# Designing a minibinder against Gudongella shikimate kinase

The target is shikimate kinase from Gudongella, an enzyme in the pathway to aromatic amino acids. The site is a mostly helical surface, bordered by a strand and loops, which a 67-residue minibinder meets with two helices.

Target sequence: MKNIVLIGMSGVGKSVKGRFLAKNMGWRFLDTDKMISDEMGMTIEEIFEKYGEPYFREKEKEILRAAMSGENTVISTGGGIILDPENVKLMKEQGIVFFLHGSIDSIASNIESSSIARPLLAGDGELRDRIERLYRSREALYYSSCHMAIHLDGMTRSEFSRKIKDSYRKLLTC

Starting binder: MRRKLSEEEKRELRKAFEAYQEAYVEAFLRVWKLAQKNPEDEDLRRLADGLGRAFIEAFEIKERALE

All structures and binding changes here are computed predictions, not lab measurements. Each candidate is made from the template, meaning the best design so far.

## The hydrophobic patch and the target's tyrosine

The first candidate is Leu29Phe+Glu60Lys. On binder helix 1, Leu29 rests against target Pro85 and Leu141; on helix 2, Glu60 hydrogen-bonds to target Tyr143 and His151. The sequence containing both mutations is predicted to bind more tightly and becomes the template.

Phe29 additionally reaches target Leu83 and Asp84, while Lys60 lies against Tyr143 without the glutamate's hydrogen bonds. Binder Lys33 also loses its bond to the Leu83 backbone. The ring's broader coverage may outweigh these losses, though neither mutation is tested alone.

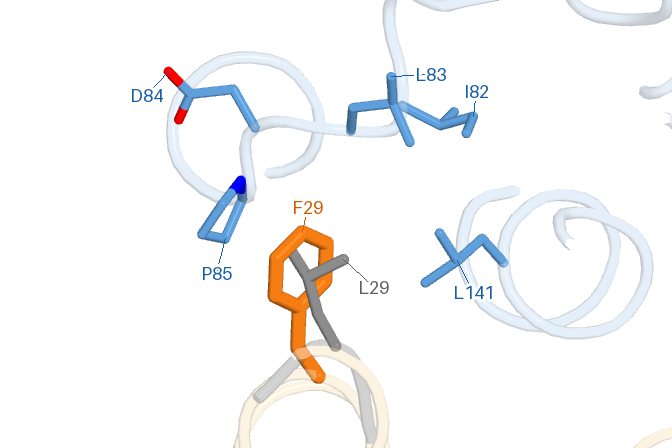
Leu29Phe beside target Leu83, Asp84, Pro85 and Leu141, with the old side chain gray, the new one orange and target residues blue. The close-ups each come from a single predicted structure, whose polar contacts are dashed; the text goes by what most predictions agree on, which may be fewer bonds.

Consider Arg14Lys+Ile56Leu. Binder Arg14 touches target Cys174, and Ile56 sits against target Glu139, Ala140 and Tyr143. Relative to the template, predicted affinity is sharply lowered. Lys14 has no stable contact, and although Leu56 keeps its neighbors, binder Phe28, Trp32 and Phe59 all lose some packing. Moving the side chain's branch point may disturb how the helices settle.

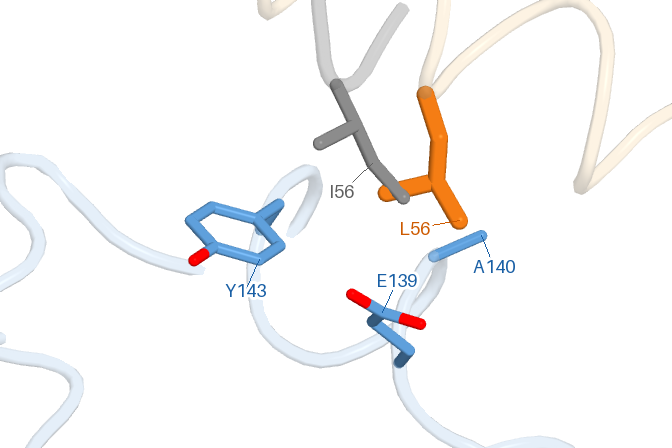
Ile56Leu against target Glu139, Ala140 and Tyr143.

## The edges of the site

Arg14Thr+Glu63Lys replaces the arginine touching target Cys174 and the glutamate bonded to the backbone of target Ala149. Taken as a pair, these mutations appear to disfavor binding in the model. Thr14 has no lasting contact and Lys63 only grazes Ala149. Lysine cannot accept a hydrogen bond as glutamate does, which may explain part of the loss.

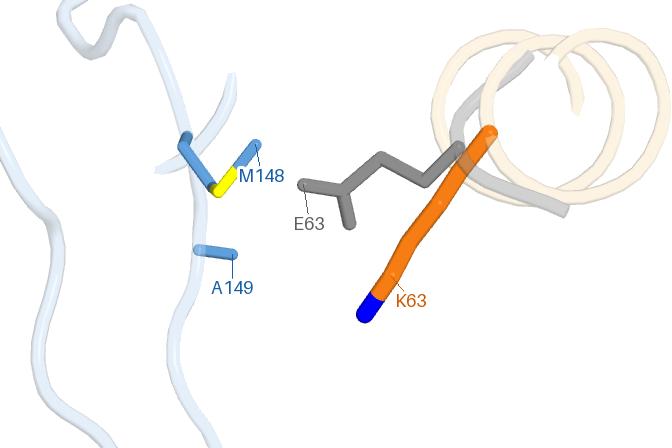
Glu63Lys near target Met148 and Ala149.

In Glu18Lys+Trp32Phe, the original Glu18 has no regular partner, while Trp32 covers target Leu83 and Leu141 and bonds to the Ser137 backbone. Benchmarked against the template, this variant ranks lower for predicted binding. Lys18 brushes target Cys174, Phe32 retains only Leu141, and binder Arg14 sits near the similarly charged target Lys170. Losing the indole's breadth and NH donor is one plausible cost.

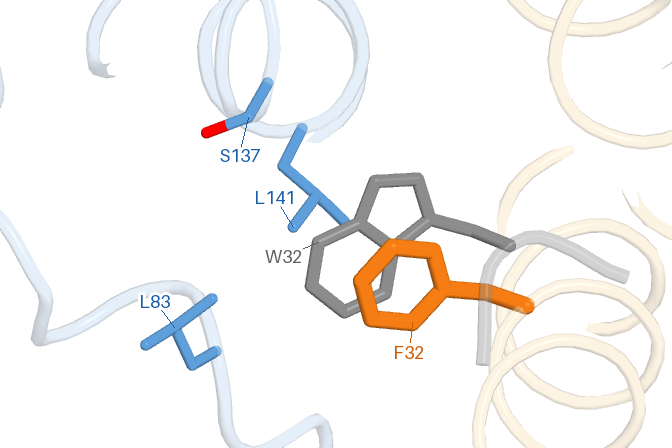
Trp32Phe among target Leu83, Ser137 and Leu141.

## The central target helix

Arg14Lys+Phe55Asn alters the contact with target Cys174 and a ring lying across target Tyr143 and Ser144. So, this variant versus the template: the variant is expected to bind far more weakly. Lys14 keeps Cys174 this time, but Asn55 scarcely reaches its partners, and binder Gln21 loses its bonds to the target backbone. The phenyl ring may therefore help hold the neighboring polar contacts in place.

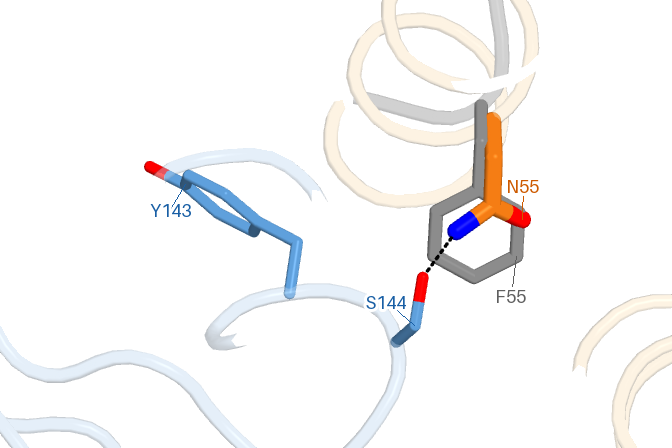
Phe55Asn beside target Tyr143 and Ser144.

Here Ile56Met+Glu63Ala is examined, changing the isoleucine against target Glu139, Ala140 and Tyr143 and the glutamate bonded to target Ala149. Modelled binding is diminished. Met56 keeps the same neighbors, whereas Ala63 loses contact. The missing hydrogen bond is a likely cause, although methionine's flexibility could also contribute.

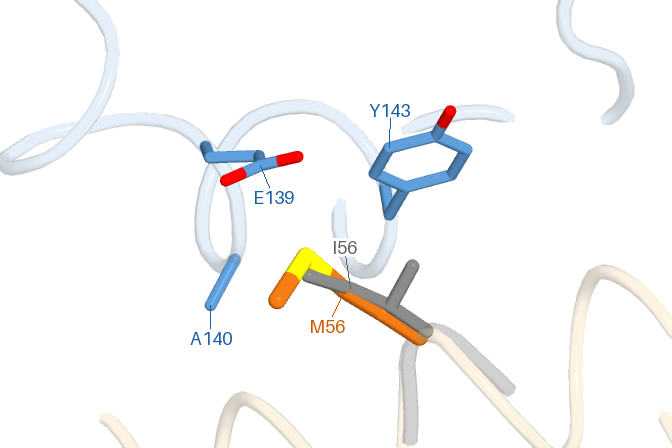
Ile56Met beside target Glu139, Ala140 and Tyr143.

Gln21Met+Ile56Leu changes that same isoleucine along with Gln21, which hydrogen-bonds to the backbone of target Ser144 and Cys146. The resulting sequence is predicted to bind much more loosely. Met21 touches Ser144 but has no amide to make those bonds, and binder Arg14, Val25 and Phe28 lose contacts too. Leu56 appeared in an earlier large drop, so it may share the blame.

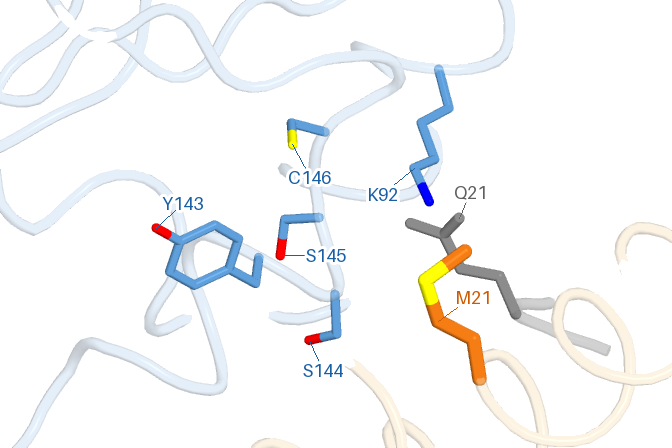
Gln21Met near target Ser144 and Cys146.

Now take Glu18Gln+Gln21Arg, replacing the unengaged Glu18 and the same backbone-binding glutamine. Relative to the template, computed affinity is greatly lowered. Gln18 remains unengaged. Arg21 keeps the bond to target Cys146, loses the one to Ser144, and brings positive charge near target Lys92. Together, the candidates at position 21 suggest that a neutral amide suits this spot.

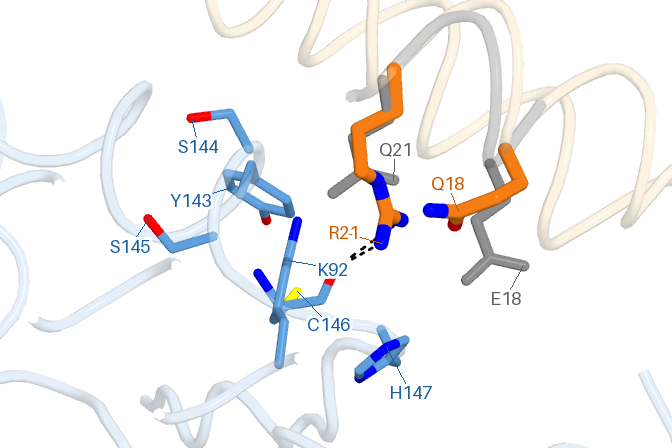
Glu18Gln+Gln21Arg with target Lys92, Ser144 and Cys146.

## The binder's aromatic face

Phe55Leu+Phe59Leu replaces the ring on target Tyr143 and Ser144 and the ring spanning target Tyr143, Cys146, Met148 and Ala149. Taken together, the mutations appear to strongly disfavor predicted binding. The binder cannot be placed reliably, so contacts offer no explanation. Leucine is hydrophobic too, but may cover too little of this surface.

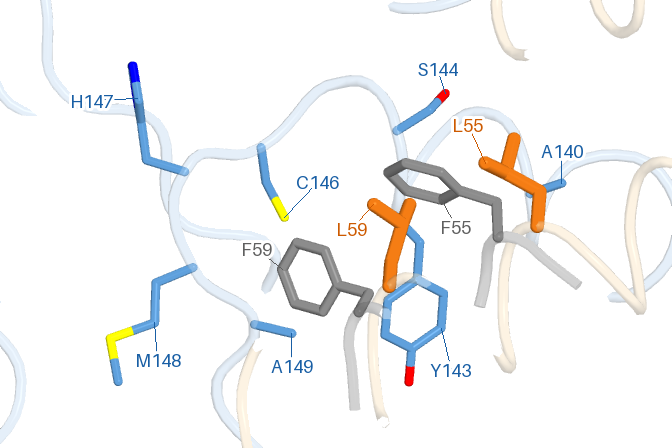
Phe55Leu+Phe59Leu with target Tyr143, Ser144, Cys146 and Met148.

Phe28Trp+Ile56Arg changes residues that share target Ala140: Phe28 also touches Leu141, and Ile56 also touches Glu139 and Tyr143. Against the template, this variant ranks far lower for modelled binding. No dependable bound arrangement emerges. Extra bulk, or a partly buried charge, could be responsible.

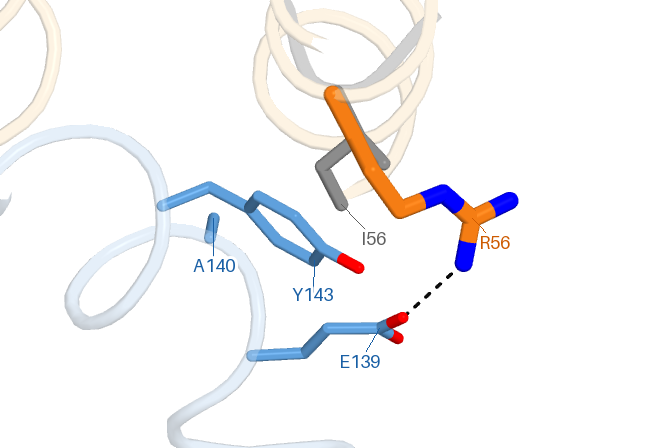
Ile56Arg with target Glu139, Ala140 and Tyr143.

In Phe29Trp+Trp32Leu, both original rings touch target Leu83 and Leu141; Phe29 also meets Asp84 and Pro85, and Trp32 bonds to Ser137. So, variant versus template: they are predicted to bind about equally, and the template stays. Trp29 keeps Leu83, Pro85 and Leu141, while Leu32 makes no consistent contact. Trp32 thus seems dispensable in this setting, perhaps because the larger ring at 29 compensates, although the contacts do not show how.

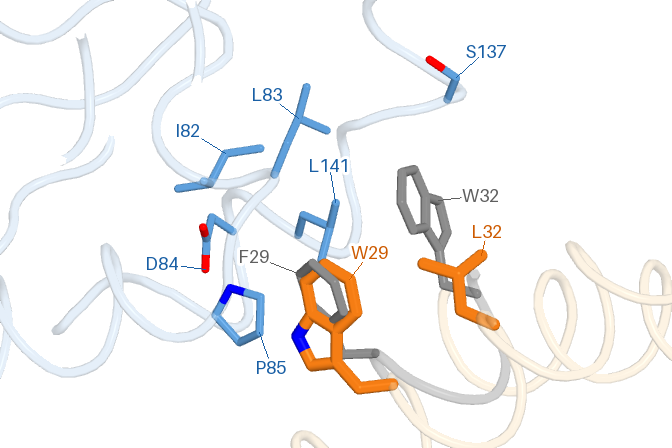
Phe29Trp+Trp32Leu around target Leu83, Pro85, Ser137 and Leu141.

Here the candidate is Phe28Asp+Phe55Tyr, altering the ring on target Ala140 and Leu141 and the ring on target Tyr143 and Ser144. Predicted binding is severely diminished, and the binder's position is too uncertain to read contacts. A carboxylate facing nonpolar residues is probably costly, but the added hydroxyl at 55 could matter as well.

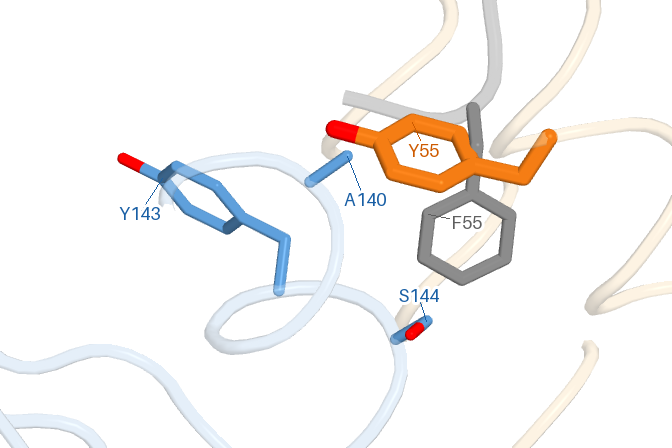
Phe55Tyr with target Ala140, Tyr143 and Ser144.

## The target's strand and Ser144

Val25Ala+Glu63Gln changes the valine resting on target Ser144 and the glutamate bonded to target Ala149. The sequence containing this pair is predicted to bind far more tightly and becomes the template.

Ala25 only skims Ser144, while Gln63 keeps the backbone bond and adds packing against target Met148. Meanwhile, binder Phe29 loses target Leu141, and Phe59 loses Ala149. A smaller residue at 25 may let the helix seat more comfortably, and a neutral amide at 63 should be easier to strip of water than a carboxylate. Their separate shares are unknown.

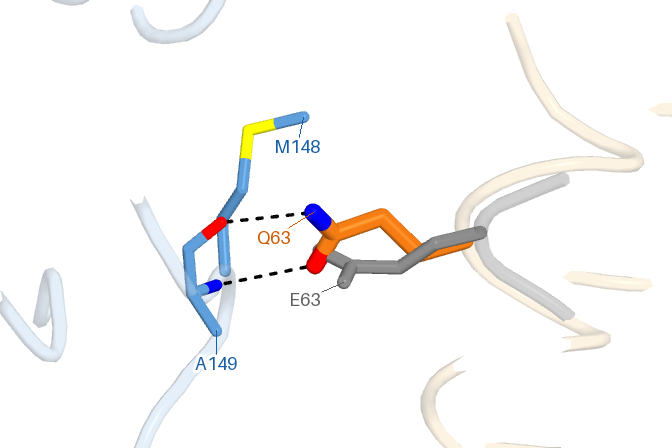
Glu63Gln beside target Met148 and Ala149.

Consider Phe59Met+Gln63Ala. Binder Phe59 lies against target Tyr143, Cys146 and Met148, and Gln63 holds Met148 and Ala149. Relative to the template, expected affinity falls steeply. Met59 merely brushes Tyr143, Ala63 disengages, and binder Arg14 and Lys60 lose their packing. The pair probably removes the grip of helix 2 on the strand.

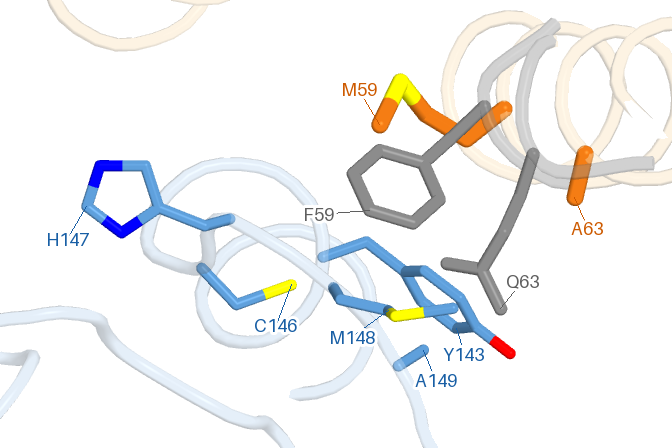
Phe59Met+Gln63Ala near target Tyr143, Cys146, Met148 and Ala149.

Ala25Val+Lys62Arg replaces binder residues in light contact with target Ser144 and His147, respectively. Taken as a unit, it appears to disfavor binding heavily in the model, so the template stays. Val25 presses on Ser144 again, while Arg62 remains marginal. This supports a preference for a small residue at 25, although an effect of Arg62 cannot be excluded.

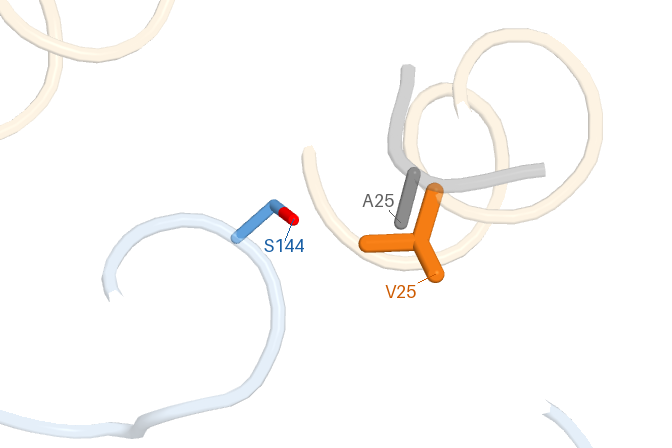
Ala25Val opposite target Ser144.

## The whole interface

The best design carries Val25Ala+Leu29Phe+Glu60Lys+Glu63Gln. It is predicted to bind far better than the start, with a confidently modelled interface.

Final binder: MRRKLSEEEKRELRKAFEAYQEAYAEAFFRVWKLAQKNPEDEDLRRLADGLGRAFIEAFKIKQRALE

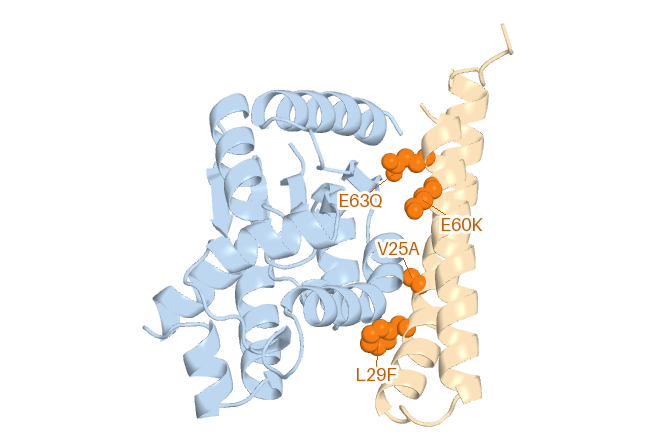
The final complex, with the target pale blue, the binder pale orange and side chains that differ from the start as orange spheres.

The predictions favor a hydrophobic face of binder Phe28, Phe55, Ile56 and Phe59 around target Ala140, Leu141 and Tyr143, plus an aromatic residue at 29 over target Leu83 and Pro85. Binder Trp32 extends that patch, though leucine is tolerated there alongside Trp29. They also favor glutamines at binder positions 21 and 63 to hydrogen-bond with the target backbone, and a small residue at 25. Binder Arg14 and Lys60 supply peripheral contacts of less certain value.

Because mutations came in pairs, each preference is an inference. With that caution, the predictions argue against shrinking the central rings, putting charge at binder positions 21, 28 or 56, swapping Ile56 for leucine, giving up the backbone bonds from 21 and 63, or crowding target Ser144.